Substitutions in a nanobody against a Streptomyces nuclear transport factor 2 family protein

Target sequence: MTTATTARDVALAWLDARLAHDLDAVVGRATDDIVYDAPGIHLAGKDAFRKAEAMFLPMISGVTVISAFGDDTSALLMYSIDTAPVPGNTTGAHLTVTDGKISTLRVVYDQTPFAALRGGADQ

Starting nanobody, numbered sequentially along the chain: QVQLQESGGGLVQAGGSLRLSCAASGRTDSINLMGWFRQAPGKEREFVAAVTLVDNKTYNADSVKGRFTISRDNAKNTVSLQMNSLKPEDTAVYYCAALRLLPGGPYWDGYWGQGTQVTVSS

In silico complex, binder last:
Amino acid sequence: MTTATTARDVALAWLDARLAHDLDAVVGRATDDIVYDAPGIHLAGKDAFRKAEAMFLPMISGVTVISAFGDDTSALLMYSIDTAPVPGNTTGAHLTVTDGKISTLRVVYDQTPFAALRGGADQ
Amino acid sequence: QVQLQESGGGLVQAGGSLRLSCAASGRTDSINLMGWFRQAPGKEREFVAAVTLVDNKTYNADSVKGRFTISRDNAKNTVSLQMNSLKPEDTAVYYCAALRLLPGGPYWDGYWGQGTQVTVSS
């Protein structure tokens, strides 16, 4: 049994920082070369990640962890996230952790509520 | 290349009212949401109110529900925030935002105004 921080612990601390709207803490938990992937979104590097998180964090009003698993290097989370226009959006996230920091973050979620906000058909 | 021009901030006594206004100009055809955020000294920026442009549906943070009303003038790409029953806790810099939803969400991209100070004295 390890007493060291697991990838699961890193991922949960990252979610806590998001709910607290603590942009510095969110970005500080990422490696300089972090890669973030989601449907239609690819961000590479800490600066791009900070810019995207800066727009997203103020919109968050709640986070509820449904399940969280992980070992020393990767974590898999399922959580529900509330934002002003889209409450209760169930999200799956896969993370890898290098030296206690998130190095990759892949997120999947139901896009239907977001497509409606764009005014109909996808581009 | 969207420009946001804010107005209406100032000093007001507790229980008073202010109306903030924000006009968007430039390349606004891709904007999906306009709204107001605020930031008090030493705190993180927080959501106040927004309107989605596709259907004019409005959203308010719980902390201002029943006191603040966002409204939109479609012809002018202008949003306004009527702030009633103001409290000292509402003291902050208020930022207008014009946001585009990135493909697939949940991230937004867009523009912030320079901010307008609202100060509520007791």

All structures and binding effects here are computed, and however reasonable they look, none has been measured.

The first mutant is N32Y+Y107N+D109Q. In the starting nanobody, N32 of CDR1 grazes target L117 and R118, and D109 of CDR3 grazes target K51. Y107, also in CDR3, hydrogen bonds to target R18 and E53 and lies against Y36, A52, E53 and F56. Predicted affinity decreases sharply. The complex cannot be placed with confidence, so there are no new contacts to interpret. Losing the well-embedded tyrosine could be costly, but this mutant cannot separate the three substitutions.

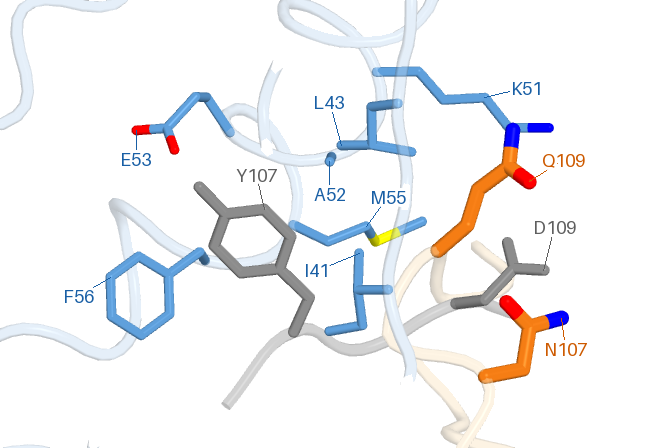
Y107N and D109Q, overlaid on the starting pose near target K51, E53 and F56, with old side chains gray, new ones orange and target residues blue. Dashes in these pictures mark polar contacts in a single prediction; some don't hold up in repeat predictions, and the text doesn't count them.

N32Y is next made alone in the starting design, replacing the asparagine that brushes target L117 and R118. It is predicted to weaken binding greatly, again with no reliable pose. The ring may be too bulky for this spot. Since N32Y suffices for a large loss, the previous mutant says little about Y107N or D109Q.

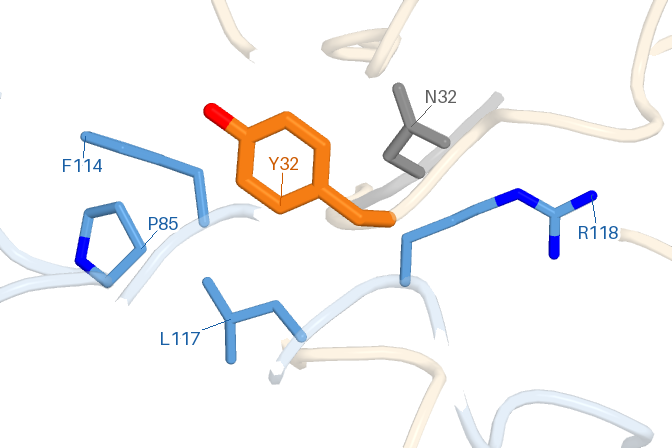
N32Y beside target F114, L117 and R118.

Y59I changes a CDR2 tyrosine that rests on target A84 and P85. The modelled interaction gets stronger. Isoleucine keeps both contacts, and binder F47 gains a backbone hydrogen bond to target P58, though binder T52 leaves target L117. This small nonpolar patch appears not to need a ring, and the gain may come from the nanobody settling differently. The mutant becomes the working design.

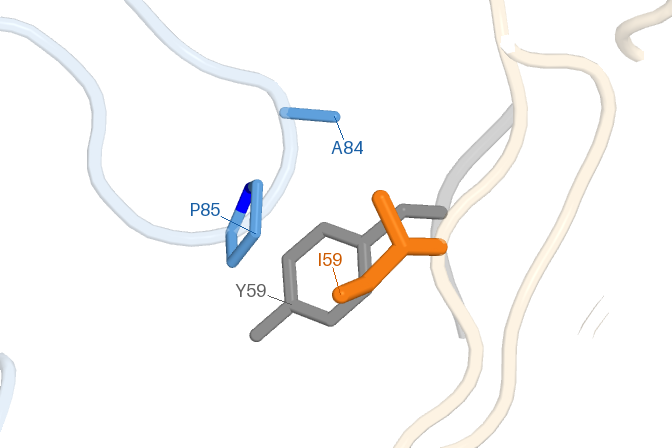
Y59I against target A84 and P85.

L101W enlarges a CDR3 leucine that sits against target F114, L117 and R118. Predicted affinity decreases by a wide margin. Tryptophan touches target Y109 and F114 but gives up L117 and R118, and the backbone hydrogen bonds from binder L102 to target R118 and binder F47 to target P58 disappear. The indole probably cannot fit where leucine does and displaces the loop. L101 stays.

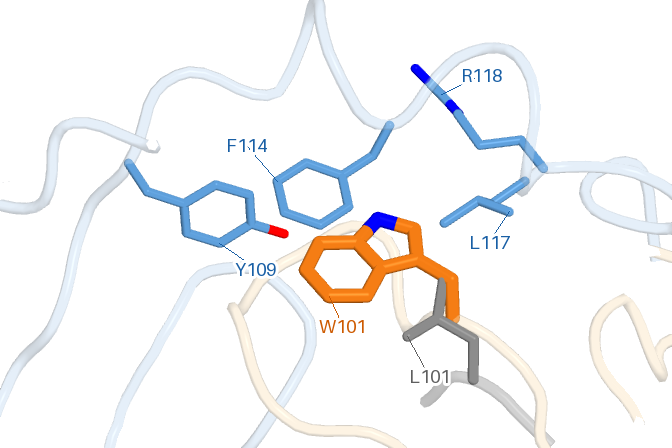
L101W among target Y109, F114, L117 and R118.

D29F+V54R+P103R alters all three CDRs. D29 has no steady contact, V54 lies on target L117 and G119, and P103 skims target P39, G40, I41 and R118. The combination is predicted to strengthen binding. R54 hydrogen bonds to the backbone of target A116, while R103 leans on target G40 and I41 and bonds through its own backbone to R118. F29 remains off the interface. The new hydrogen bonds may explain the gain, though no single substitution can be credited. All three are carried forward.

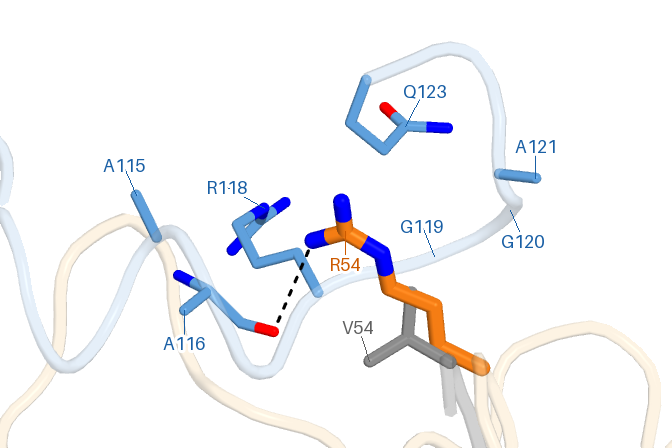
V54R near target A116, R118 and G119.

G110H adds a side chain to a CDR3 glycine that only grazes target M55. The modelled interaction gets weaker. Histidine reaches target M55 and P58, but binder L99 loses M55 and the backbone bond between binder F47 and target P58 breaks. The added ring seems to compete with existing contacts, so the working design keeps its glycine.

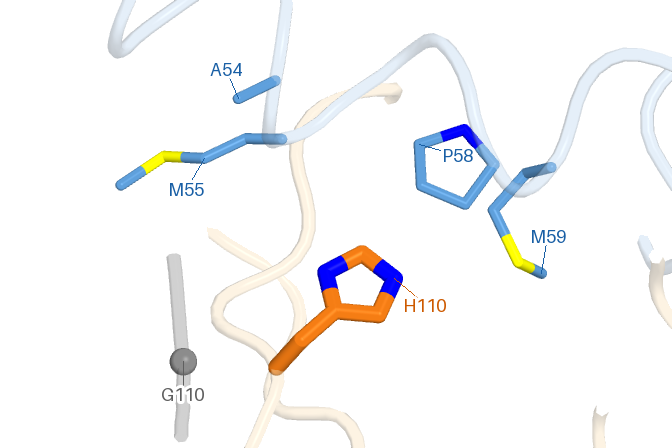
G110H next to target M55 and P58.

In L33F+L99W+L101V, the original L33 of CDR1 is barely in reach of target P85, and L99 of CDR3 covers target M55 and M59. L101 touches target F114 and R118, with a backbone hydrogen bond to the latter. Predicted affinity decreases steeply. F33 meets target L117 and W99 keeps both methionines, but V101 retains only its packing against R118. Valine may be too short, or the new rings may crowd the interface. The causes cannot be separated, and none of the three is kept.

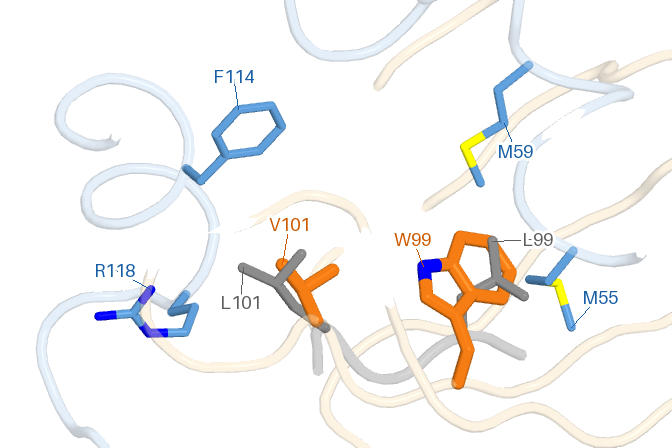
L99W and L101V with target M55, M59, F114 and R118.

P106L replaces a CDR3 proline set against the aromatic target residues F56, Y109 and F114. It is predicted to weaken binding. Leucine touches the same rings, but the surrounding loop rearranges, and binder R103 loses target I41 and its backbone bond to R118. Proline may matter for restraining the backbone, which leucine cannot do. P106 remains.

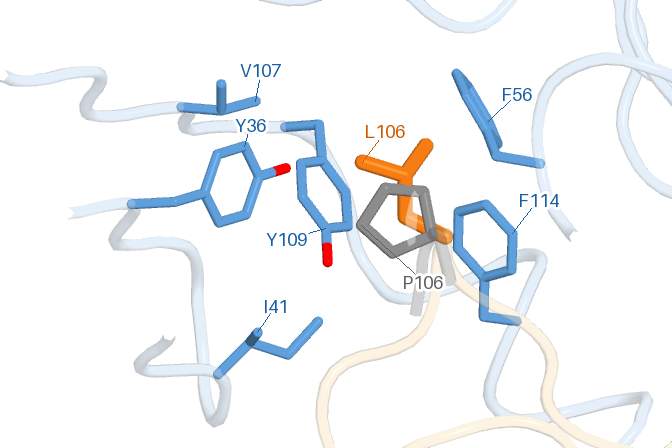
P106L facing target F56, Y109 and F114.

G104Y puts a ring on a CDR3 glycine that lightly touches target Y109, Q111, F114 and R118. Predicted affinity is about the same. Y104 makes a backbone hydrogen bond to target Y109 and lies along Q111, A115 and R118, while binder L101 loses its packing on R118. There appears to be room here, with gains and losses roughly cancelling. The working design is unchanged.

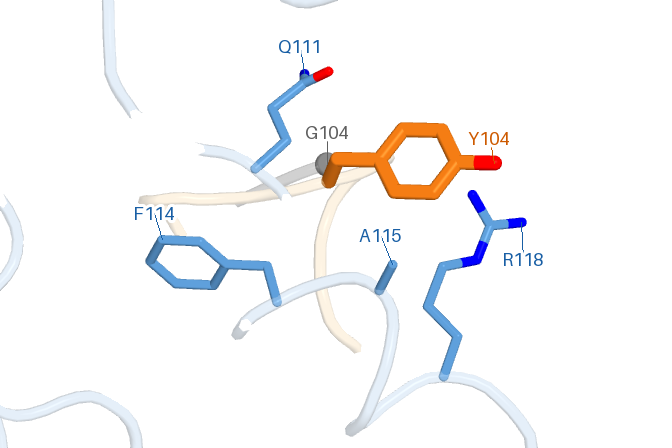
G104Y alongside target Q111, A115 and R118.

P106T offers a small polar residue in place of the proline on target F56, Y109 and F114. The modelled interaction gets weaker. Threonine hydrogen bonds to target Y109 but loses F114, binder G105 gives up its own bond to Y109, and binder R103 again loses target I41 and R118. Similar disturbances from a nonpolar and a polar replacement suggest that proline holds the loop's shape, and it is retained.

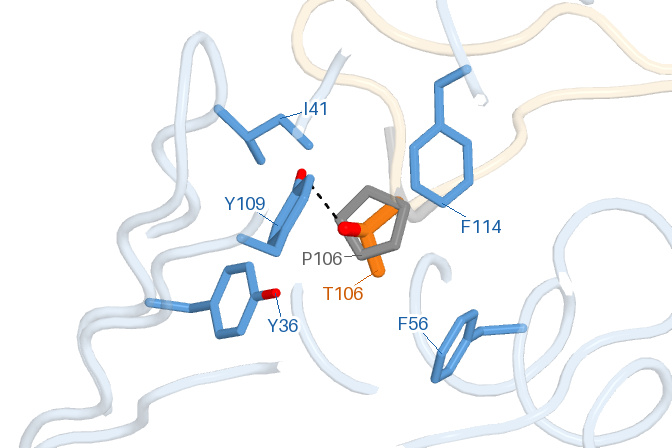
P106T facing target F56, Y109 and F114.

L99Y exchanges the CDR3 leucine on target M55 and M59 for tyrosine. Predicted affinity increases. Y99 keeps both methionines and adds a hydrogen bond to the backbone of target M55, plausibly because it offers a ring for their flexible side chains together with a hydroxyl. The pose also shifts, so the benefit may not be purely local: binder T52 and L101 gain target L117, while binder L101 and P106 leave target F114. This becomes the working design.

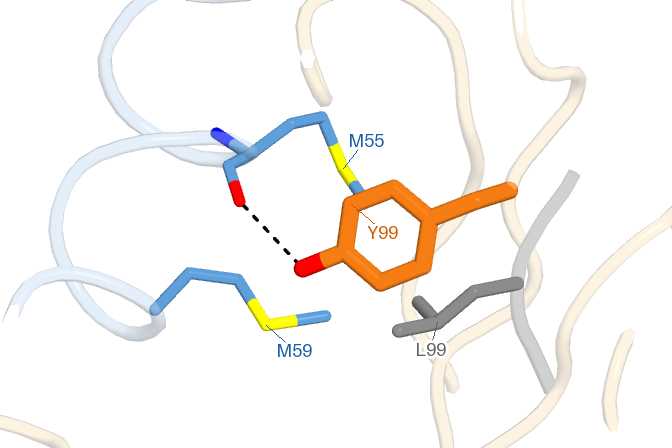
L99Y over target M55 and M59.

R54G+D55G+G105F acts on CDR2 and CDR3. R54 rests on target G119, D55 brushes target A116 and G119, and the backbone of G105 hydrogen bonds to target Y109. The set is predicted to weaken binding. Neither new glycine makes a steady contact, and F105 loses the hydrogen bond while only skimming the target. Stripping CDR2 and adding bulk to the CDR3 loop could each contribute. The mutant is set aside.

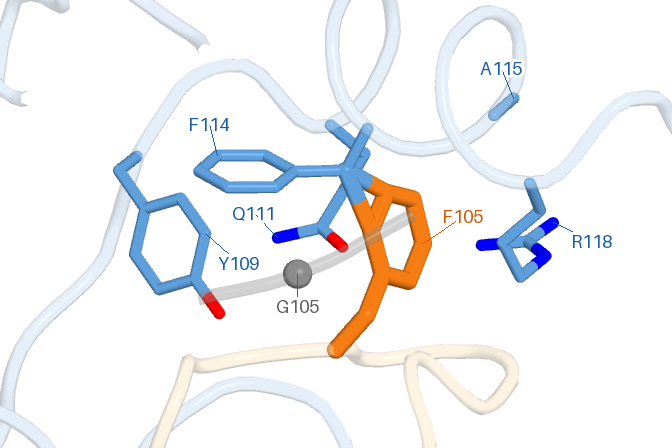
G105F near target Y109, Q111 and F114.

D55Q+I59Y+W108F follows. D55 grazes target A116 and G119, and I59 lies on target A84 and P85. In the shifted pose, W108 of CDR3 fills much of the pocket first held by binder Y107, against target Y36, I41, A52, E53 and F56, with a hydrogen bond to Y36. The modelled interaction gets stronger. Q55 hydrogen bonds to the backbone of target A116, the restored Y59 now also reaches target L117, and F108 contacts target Y36, I41, L43, A52 and F56. Glutamine's longer reach and hydrogen bond donor, or a better fit of either ring, could be responsible. All three enter the working design.

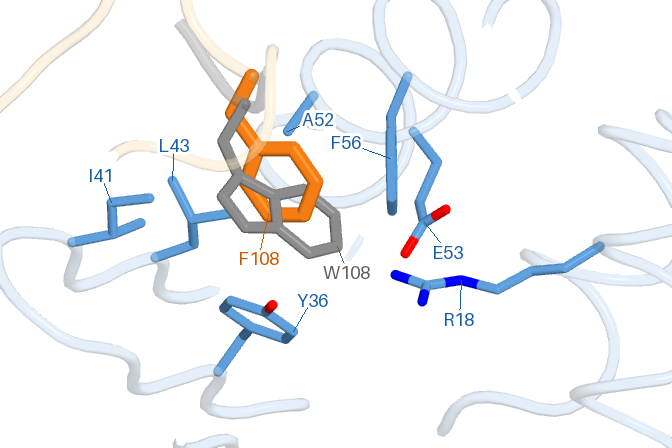
W108F among target Y36, I41, L43, A52 and F56.

R103E+Y107G+Y111I lies wholly in CDR3. R103 now only brushes target P39, Q111 and R118, and Y111 brushes target M55. Y107 lies against target F56, M59, T83 and F114 and hydrogen bonds to T83. Predicted affinity decreases greatly. E103 gains a backbone bond to target Y109, but G107 and I111 hardly touch the target, and the framework's contacts with target P58 loosen. Removing the tyrosine from its largely nonpolar site is the likeliest cause, although it is not isolated. None is kept.

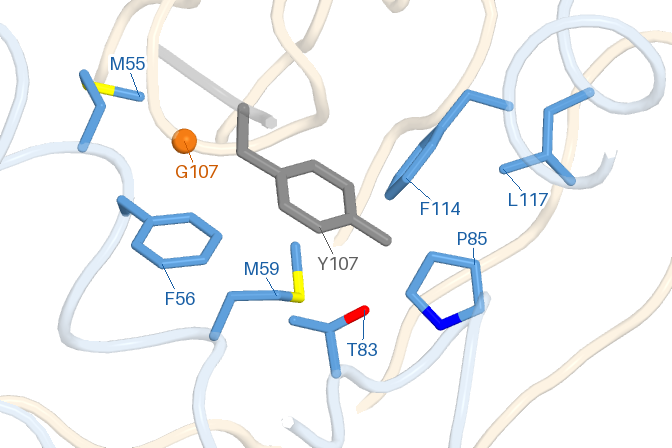
Y107G with target F56, M59, T83 and F114.

T52A+A98G+G110L changes T52 of CDR2, which touches target L117, and two CDR3 residues at the fringe of target M55. It is predicted to weaken binding severely. A52 nearly loses target L117, G98 has no steady contact, and L110 presses on target M55. As with G110H, the bond between binder F47 and target P58 breaks, hinting that a side chain at binder position 110 pushes the framework away. The two truncations may add to the loss, and the working design stands.

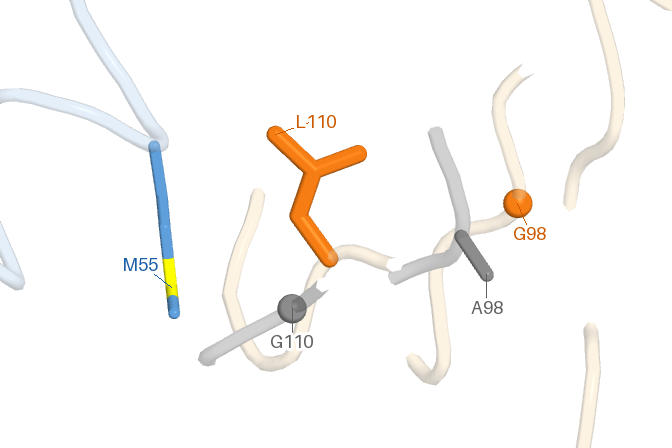
A98G and G110L beside target M55.

N32D places a negative charge on the CDR1 residue that now lies against target R118. The modelled interaction is essentially unchanged. D32 forms a salt bridge with R118, but binder R54, Y59 and G104 lose contacts with target G119, L117 and Y109, respectively. Those losses, or the cost of taking charges out of water, may offset the bridge. N32 is retained.

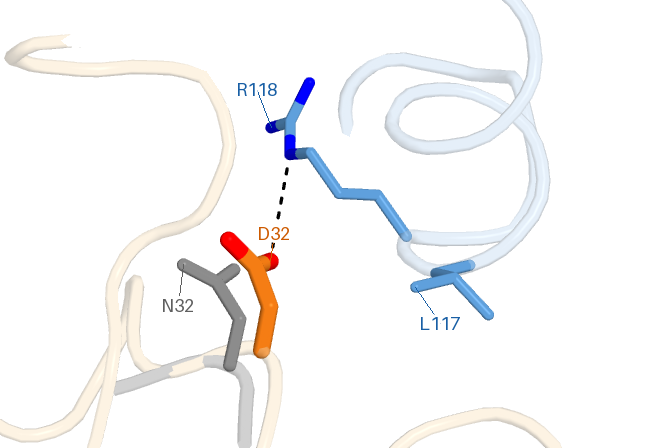
N32D next to target L117 and R118.

F108S removes the CDR3 ring that sits among target Y36, I41, L43, A52 and F56. Predicted affinity hardly moves. Serine touches only target A52, and the contacts do not explain why giving up so much packing costs so little. F108 stays in the working design.

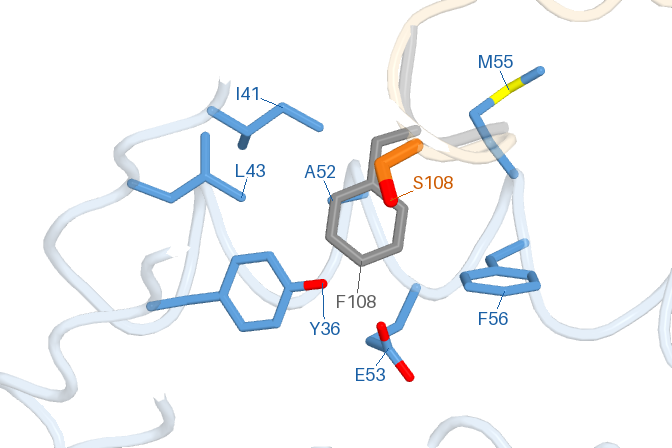
F108S among target Y36, I41, L43, A52 and F56.

The best design overall is the one reached with D55Q+I59Y+W108F. Relative to the start it carries D29F+V54R+D55Q+L99Y+P103R+W108F, with position 59 back to tyrosine. Its predicted affinity is much higher, and its interface is modelled with confidence.

Final nanobody: QVQLQESGGGLVQAGGSLRLSCAASGRTFSINLMGWFRQAPGKEREFVAAVTLRQNKTYNADSVKGRFTISRDNAKNTVSLQMNSLKPEDTAVYYCAAYRLLRGGPYFDGYWGQGTQVTVSS

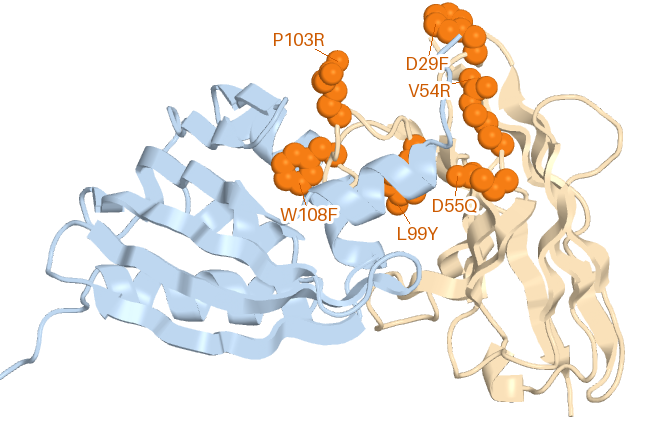
The whole final complex, with the target pale blue, the nanobody pale orange and side chains that differ from the start as orange spheres.

The predictions favor a binder that covers the nonpolar surface around target M55, F56, P58 and M59 with aromatic side chains. Tyrosine at binder position 99 has the clearest support, combining methionine packing with a hydrogen bond to the target backbone. Binder Y107 appears important too, though it is only changed alongside other residues, and framework F37, R45, F47 and W112 complete this face. On the target stretch from A116 to G119, the favored arrangement is a leucine at binder position 101 and a long hydrogen bond donor in CDR2, such as Q55. Target A84 and P85 accept either isoleucine or tyrosine at binder position 59.

The predictions also favor keeping binder P106 and G110, and preserving the backbone bond from binder F47 to target P58. They argue against tyrosine at binder position 32, tryptophan at 101 and bulk at 110. More contact is not always rewarded: a ring at binder position 104 and a salt bridge from 32 bring no clear predicted gain, and the pocket by target Y36 and I41 tolerates serine at binder position 108 about as well as phenylalanine.